# Fitting a nanobody to the strands of a metal ABC transporter ATPase

A leucine sat at the heart of this binding site, within reach of all three of the nanobody's binding loops and surrounded by a mix of greasy and charged neighbors. It belonged to the target, a metal ABC transporter ATPase (possibly just one domain) from an unclassified Paraburkholderia. Every structure and binding effect described here came from computation rather than experiment.

Target sequence: MQIVYLGFAGTSQIEAEAASQLVRLERFSRSIAGCDLVIESVHAALPDHRANMPPGDARGRLFEARLDLIMRSGELVPIKRCVDANAQAAIQAAFNSAEEQLACNPVRSRS

Starting nanobody: QVQLQESGGGLVQPGGSLRLSCAASGTDVRYNPMGWYRQAPGKERELVASISSSGYTYYAESVEGRFTISRDNVKNTLYLQMNSLKPEDTAMYYCRDRYDDSWGQGTQVTVSS

Predicted complex (target, then binder):
């Protein structure tokens, strides 16, 4: 797995979270050759008095995690983007979505 | 809004070469999973080559060793270098951006003696 950081520097905590989450996909190794993770810092745009609870960190930052599955067929399968004020939580949500999607699409027959 | 424009197709004799280009706007090809697909008349569209966000490449068995996918991040352009072309490579070739789920309009490649 390769991790791409956009707009911020990665940390050992983020690397450890990604490695931990990757274990969840091992049971799908017959269909998956690997994955790529892109993490981007984004700035929350808050409406005036309608701002929800501030979801960002102390600086109003959010982190967007995008997980791309590399199928053994060669097809690339992007998982829906997941955004959180905590980068590790965004990563966890992306892997939750990937595992759910893979579980709902059982291994195809040999033909 | 994402737009993909293919070019570089044409008529070529067996054994010839072509380079297809896919110029992108509204997205950054460096970080997007992208691919080249082809569809011959009466056949299903098939994956020819793909390149992941990190640069991992895949080639269909029928084109491996003859085709090379690459991208130029400065020009925001995806390429397919096609060498040693065969009549069975005749098809409409499409660029696809998997991140934005976008297709180009296609460029025709015809390999005929």
């Amino acid at each position: 797995m390769q991790i791409v950081y956009l707009g911020f520097a990665g940390t050992s905590q983020i690397e450890a979270e990604a490695a931990s989450q990757l274990v969840r996909l091992e049971r799908f190794s017959r269909s998956i050759a690997g994955c790529d993770l892109v993490i981007e810092s984004v700035h929350a745009a808050l409406p005036d008095h309608r701002a929800n609870m501030p979801p960002g960190d102390a600086r109003g930052r959010l982190f967007e995690a995008r997980l791309d599955l590399i199928m053994r067929s060669g097809e690339l399968v992007p998982i829906k983007r997941c955004v959180d004020a905590n980068a590790q939580a965004a990563i966890q949500a992306a892997f939750n979505s990937a595992e759910e999607q893979l579980a709902c699409n059982p291994v195809r027959s040999r033909s | 809004q994402v737009q993909l424009q293919e070019s570089g197709g044409g008529l070529v004799q067996p054994g010839g070469s072509l380079r297809l280009s896919c110029a992108a706007s509204g997205t950054d090809v460096r970080y997007n999973p992208m691919g080249w697909y082809r569809q011959a008349p009466g056949k299903e569209r098939e994956l020819v080559a793909s390149i992941s966000s990190s640069g991992y490449t895949y080639y269909a068995e029928s084109v491996e060793g003859r085709f090379t996918i690459s991208r130029d991040n400065v020009k925001n352009t995806l390429y397919l270098q096609m060498n040693s072309l065969k009549p069975e490579d005749t098809a409409m070739y499409y660029c696809r951006d998997r991140y934005d789920d976008s297709w180009g309009q296609g460029t025709q490649v015809t390999v005929s003696s």

Numbering runs sequentially along each chain, not by an antibody scheme. The leucine was target Leu76, and the nanobody's loops, CDR1, CDR2 and CDR3, spread across the strands around it. A script chose the mutations, all in the nanobody, and each variant was built on and compared with the best design so far, the incumbent.

## 1. Y31W, N32S, Y99F

In CDR1, Tyr31 lay against target Val4 and Leu6, while its backbone and Asn32 hydrogen-bonded to target Arg66. CDR3's Tyr99 touched target Arg66 and bonded to Arg81. Predicted affinity fell sharply, and no reliable complex emerged. Weakened hydrogen bonding to the arginines may have contributed.

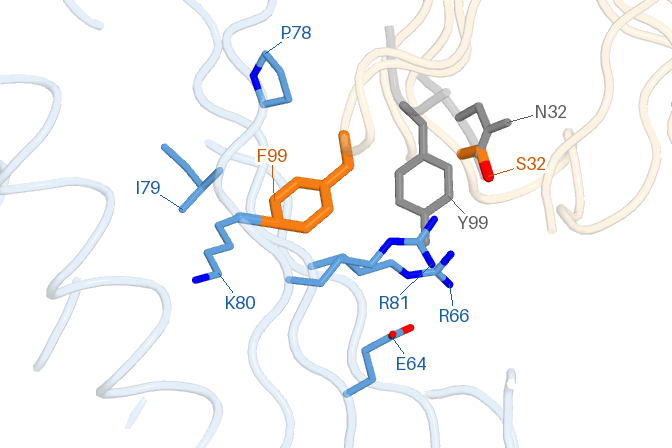
Y99F and N32S near target Arg66 and Arg81, with old side chains gray, new ones orange and target residues blue. In every panel, a dashed line is a polar contact in that particular model; only those that persist from model to model count as bonds in the text.

## 2. I51W, S54G, Y58L

In CDR2, Ile51 grazed target Leu76, Ser54 bonded to target Asp36, and Tyr58 bonded to the backbone of target Ser73. The computed call was far worse. With no dependable binding geometry, the mutations could not be judged separately.

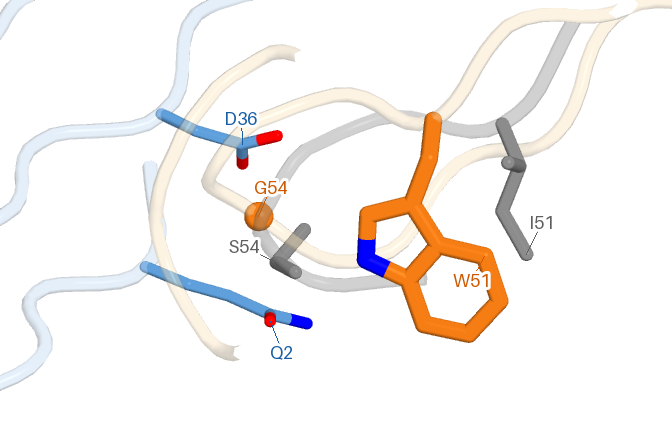
S54G and I51W with target Gln2 and Asp36.

## 3. S52Y, S53R, R98M

CDR2's Ser52 and Ser53 hydrogen-bonded to target Asp36 and Asp68 respectively, and CDR3's Arg98 to the backbone of target Leu76. The variant was predicted to bind much less readily and found no convincing placement. Large side chains may have crowded the space the serines occupied.

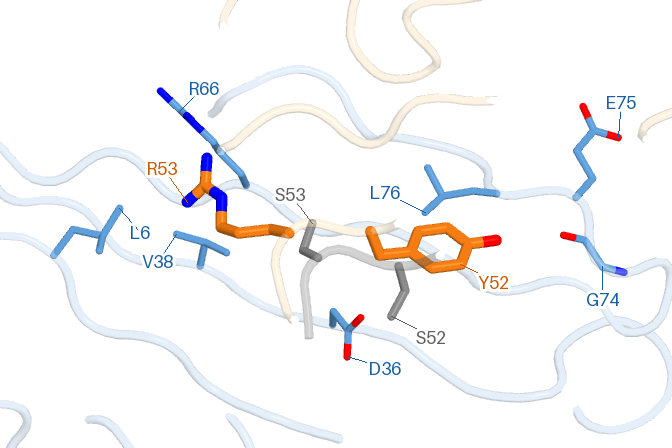
S52Y and S53R near target Asp36, Arg66 and Leu76.

## 4. S53F, Y58Q, Y99Q

Ser53, Tyr58 and Tyr99 had bonded to target Asp68, Ser73 and Arg81, in that order. Modelled affinity dropped steeply, leaving the docking uncertain. Phenylalanine cannot replace a hydroxyl's hydrogen bond, and glutamine lacks a ring's broad face; either could have mattered.

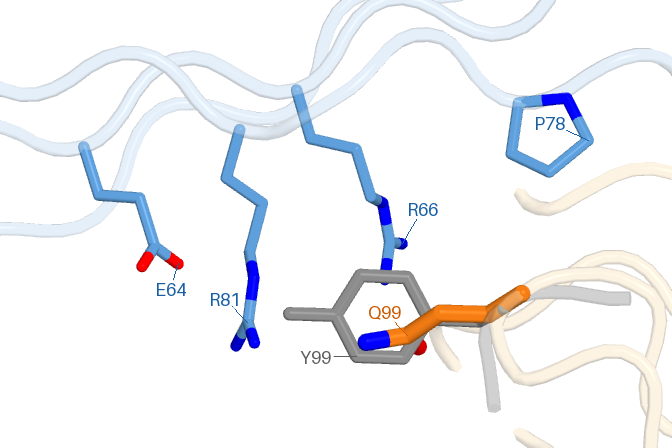
Y99Q overlaid on the incumbent's pose, near target Arg66 and Arg81.

## 5. P33T, Y56M, Y99F

CDR1's Pro33 rested on target Asp68 and Leu76, CDR2's Tyr56 on target Ile70, and Tyr99 on the two target arginines. The prediction came back far worse, without a trustworthy complex. Proline restrains a backbone, so losing it might have loosened CDR1.

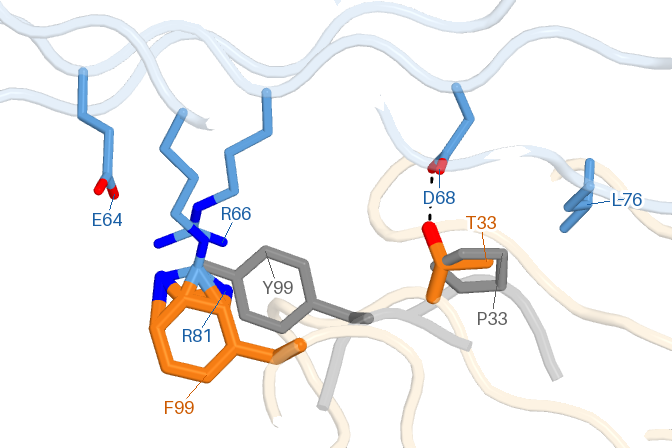
Y99F and P33T near target Arg66, Asp68, Leu76 and Arg81.

## 6. S50D, S52E, Y56D

CDR2's Ser50 bonded to the backbone of target Gly74, Ser52 to target Asp36, and Tyr56 covered target Ile70. Binding was expected to be much poorer, and no clear pose formed. The added negative charges probably suited neither the target's aspartates nor its greasy Ile70 and Leu76.

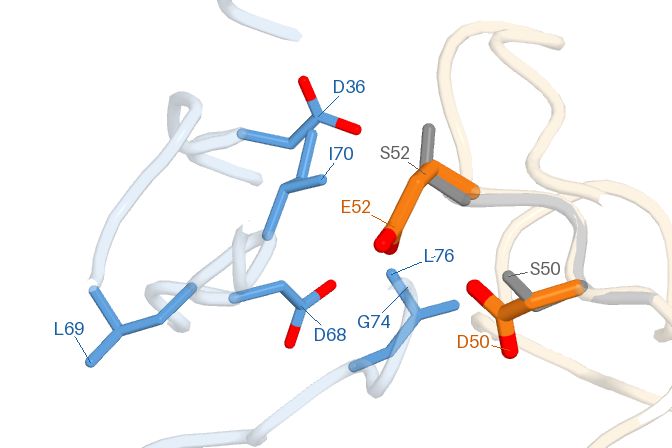
S52E and S50D overlaid on the incumbent's pose, near target Asp36, Asp68, Ile70 and Leu76.

## 7. S52T, Y58R, R98W

Ser52 sat among target Asp36, Ile70 and Leu76, Tyr58 against target Ser73 and Gly74, and Arg98 against target Leu76 and Pro78. Predicted affinity improved, and this became the incumbent.

Thr52 kept the Asp36 hydrogen bond while fitting more closely against that residue. Arg58 moved to Ile70, and Trp98 spread over Glu75, Leu76 and Pro78. Elsewhere, Asn32 gained a bond to target Arg81 and Pro33 reached Pro78, while Ser50 lost its bond to Gly74. Better nonpolar packing plausibly outweighed the lost backbone bonds, though no mutation could be credited alone.

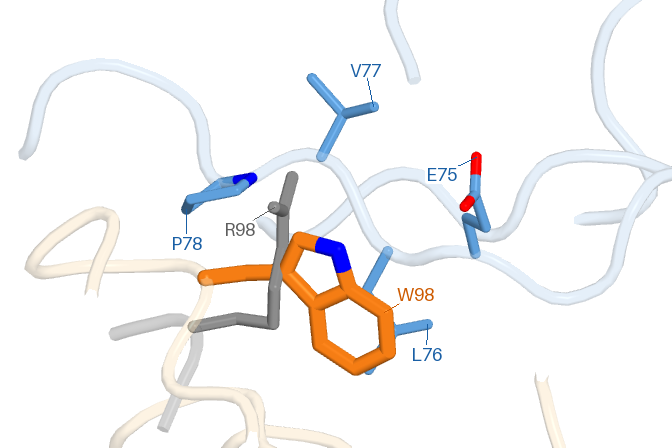
R98W with target Glu75, Leu76 and Pro78.

## 8. S50N, S54I, W98F

Ser50 touched target Leu76, Ser54 met target Val4 and Asp36, and Trp98 covered target Glu75, Leu76 and Pro78. The computed verdict was far worse, with no credible docking. One possibility was that branched isoleucine fitted poorly beside Asp36.

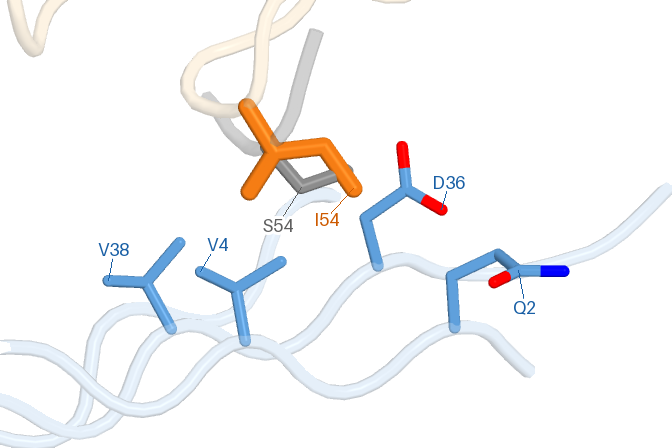
S54I near target Gln2, Val4, Asp36 and Val38.

## 9. Y56L, R58L, W98Y

Tyr56 and Arg58 both leaned on target Ile70, with Trp98 over target Glu75, Leu76 and Pro78. The nanobody was now predicted to bind more readily, and all three mutations were carried forward.

Leu58 stayed on Ile70, Tyr98 kept the tryptophan's partners, and Leu56 only brushed the target. Leucine is a natural neighbor for isoleucine, but the contacts alone did not explain the gain.

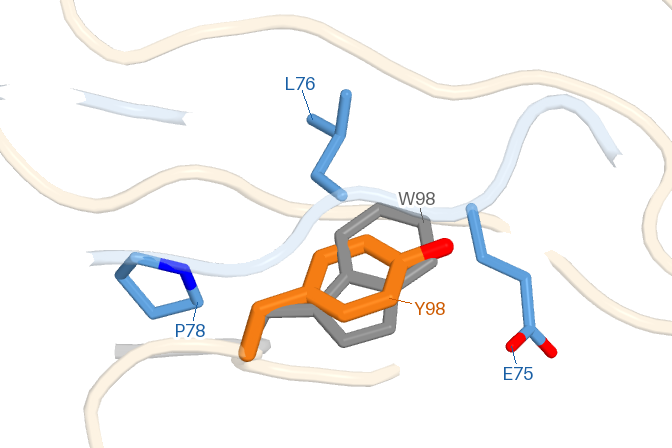
W98Y with target Glu75, Leu76 and Pro78.

## 10. S54K

Ser54 hydrogen-bonded to target Gln2 and Asp36 and touched Val4. Modelled affinity diminished greatly.

Lys54 formed a salt bridge with Asp36, bonded to Gln2's backbone and reached Val38, yet lost the serine's backbone bond to Asp36. The long side chain may have disturbed the loop's close approach, and an exposed salt bridge often repays little.

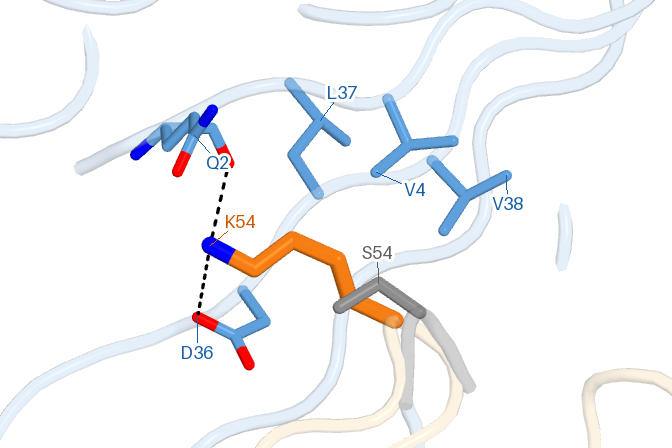
S54K with target Gln2, Val4, Asp36 and Val38.

## 11. S54R, R96S, Y99F

Ser54 held target Gln2 and Asp36, CDR3's Arg96 skimmed target Glu75, and Tyr99 lay on target Pro78 and Arg81. The predicted call was far worse.

Arg54 made a salt bridge to Asp36, Phe99 kept its partners, and Ser96 and other binder residues picked up target Arg110. As with lysine, the missing backbone bond at position 54 may have counted for more than the additions.

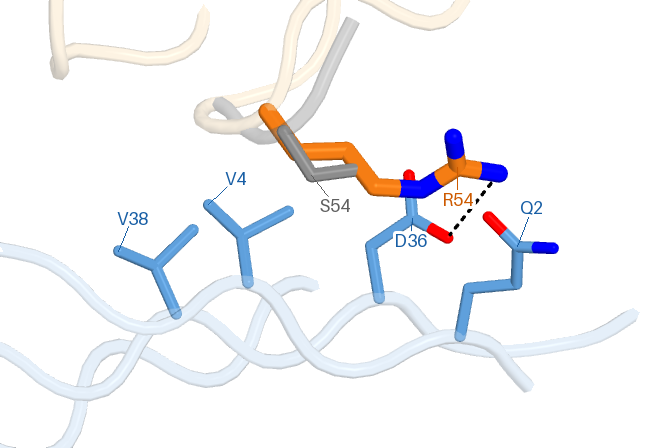
S54R with target Gln2, Val4, Asp36 and Val38.

## 12. Y31P, P33Y, Y98H

Tyr31 touched target Arg66 and bonded through its backbone to Arg81, while Pro33 and Tyr98 shared target Leu76 and Pro78. The variant was expected to bind far less well and had no settled pose. Relocating a proline could have reshaped CDR1.

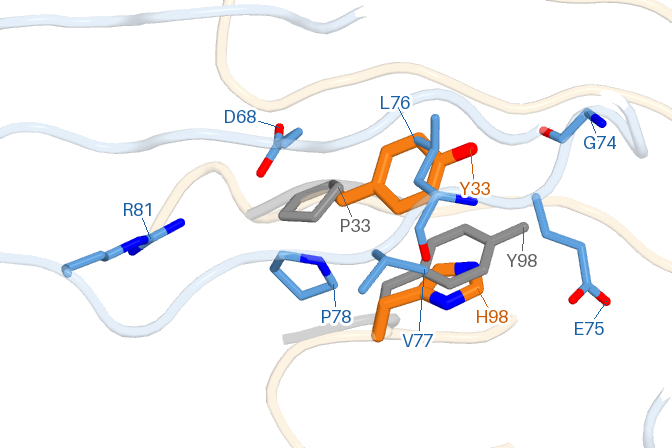
P33Y and Y98H overlaid on the incumbent's pose, near target Asp68, Leu76 and Pro78.

## 13. P33I

Pro33 nestled against target Asp68, Leu76 and Pro78. Predicted affinity fell heavily, and the complex could no longer be placed reliably. Isoleucine is also nonpolar, so this lone mutation suggested that proline's compact shape or rigidity was what mattered.

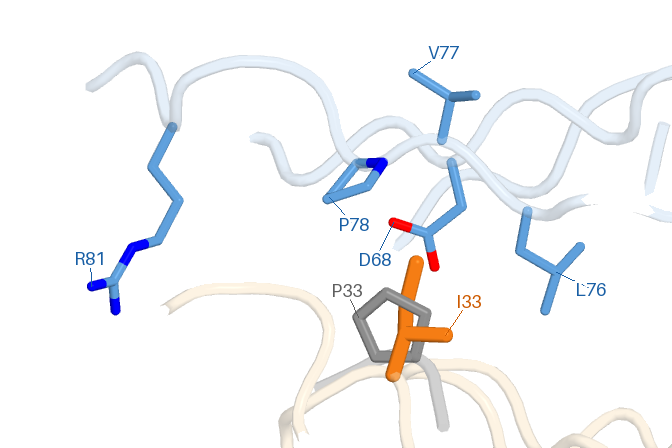
P33I near target Asp68, Leu76 and Pro78.

## 14. S53L, L58I, Y99R

Ser53 bonded to target Asp68 through both side chain and backbone, Leu58 touched target Ile70, and Tyr99 met target Pro78 and Arg81. The computed result was worse.

Ile58 stayed on Ile70. Leu53 reached target Val38 and Arg66 but kept only the backbone bond to Asp68. Arg99 brought positive charge near Arg81, and Tyr31 and Asn32 lost their bonds to that residue. Repulsion and lost hydrogen bonds were both plausible costs.

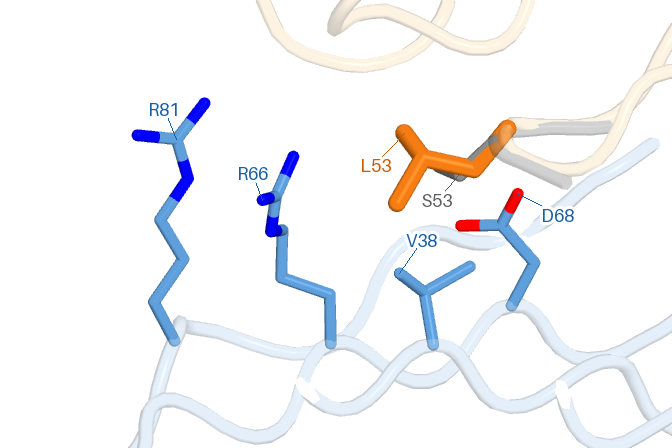
S53L with target Val38, Arg66 and Asp68.

## 15. S54G

Ser54 still bonded to target Gln2 and Asp36 and touched Val4. Binding was predicted to come more readily, making this the incumbent.

Gly54 bonded to both Gln2 and Asp36 through its backbone alone. Its small size and flexibility probably let the loop settle against the strands. The same mutation had appeared in variant 2, where its companions or the earlier background presumably caused the trouble.

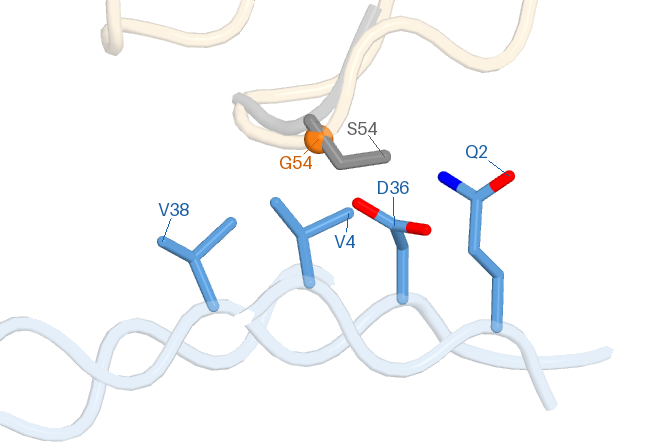
S54G with target Gln2, Val4, Asp36 and Val38.

## 16. P33M, T52V, Y98R

Pro33, Thr52 and Tyr98 all touched target Leu76, and Thr52 also bonded to target Asp36. Modelled affinity declined severely, with no believable pose. Valine lacks threonine's hydroxyl, but losing the proline might have been enough by itself.

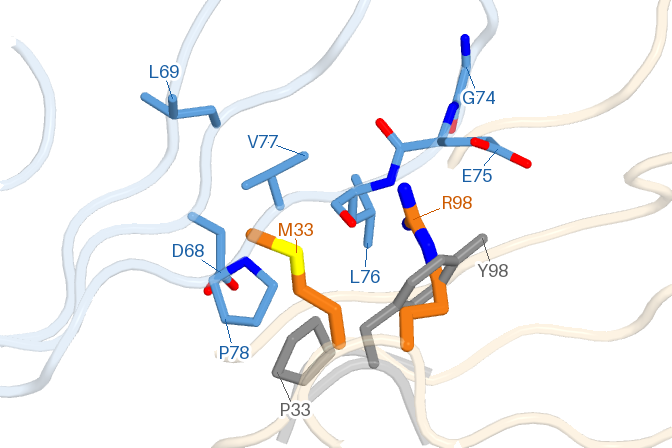
P33M and Y98R overlaid on the incumbent's pose, near target Asp68, Leu76 and Pro78.

## 17. P33V, T52S, R96G

Pro33 and Thr52 flanked target Leu76, while Arg96 scarcely reached target Glu75. The prediction was far worse, and the docking was unresolved. Ser52 had supported a complex in the starting design, so suspicion fell more on the proline's removal.

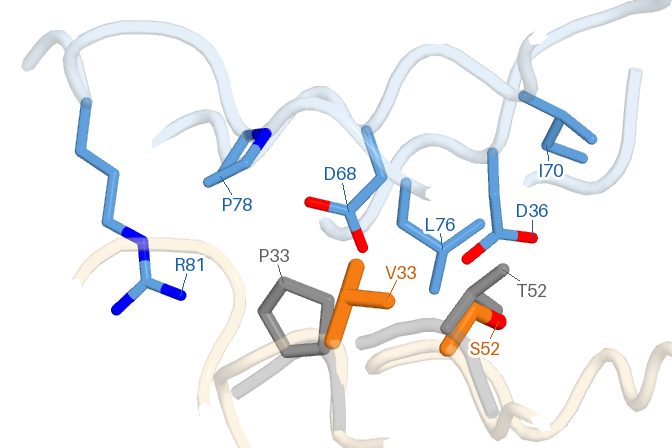
T52S and P33V overlaid on the incumbent's pose, near target Asp36, Ile70, Leu76 and Pro78.

## 18. G55E, L58D, Y99N

CDR2's Gly55 hovered near target Gln2 and Asp36, Leu58 met target Ile70, and Tyr99 covered target Pro78 and Arg81. The nanobody was expected to bind much less readily and gave no reliable complex. New acids beside Asp36 and Ile70 were likely liabilities.

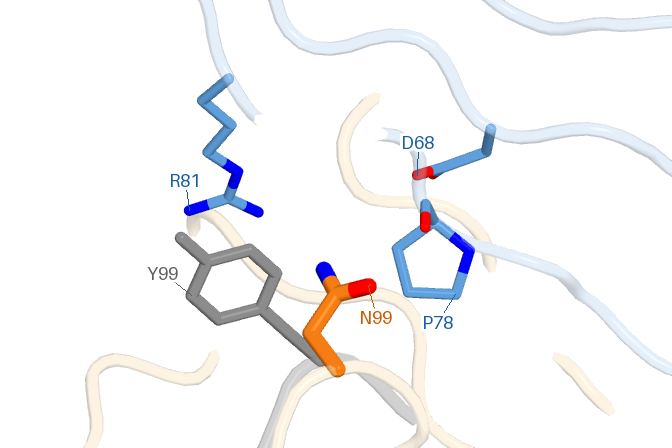
Y99N overlaid on the incumbent's pose, near target Asp68, Pro78 and Arg81.

## What this target wants

The best design was variant 15, carrying S52T, S54G, Y56L, Y58L and R98Y. It was predicted to bind far better than the start, with a confidently modelled interface.

Final nanobody: QVQLQESGGGLVQPGGSLRLSCAASGTDVRYNPMGWYRQAPGKERELVASITSGGLTLYAESVEGRFTISRDNVKNTLYLQMNSLKPEDTAMYYCRDYYDDSWGQGTQVTVSS

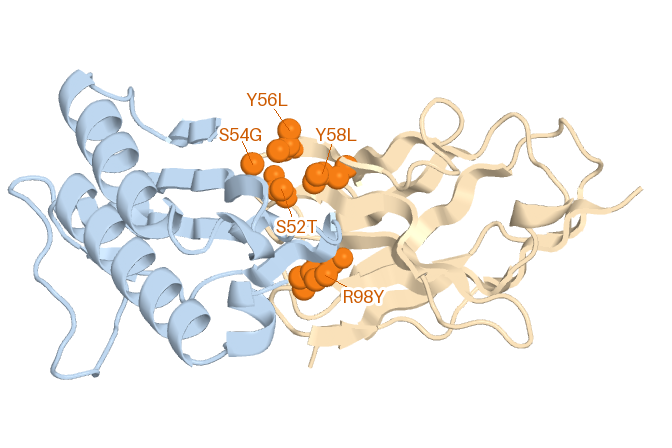
The final complex, with the target pale blue, the binder pale orange and side chains that differ from the start as orange spheres.

The predictions favored covering target Leu76 and Pro78 with proline at binder position 33 and an aromatic ring at 98, with leucine at 58 against target Ile70. Along the acidic edge they favored small residues: Thr52 and the backbone of Gly54 bonding to target Asp36, and Ser53 to target Asp68. Binder Tyr31, Asn32 and Tyr99 attended to target Arg81, while framework Tyr37 and Leu47, never varied, met target Glu75.

The clearest things to avoid, by these predictions, were replacing Pro33 and putting a long, positive side chain at 54, even one that made a salt bridge. Evidence from combined mutations also argued against bulk at 52 and 53, acids in CDR2, and positive charge facing target Arg81.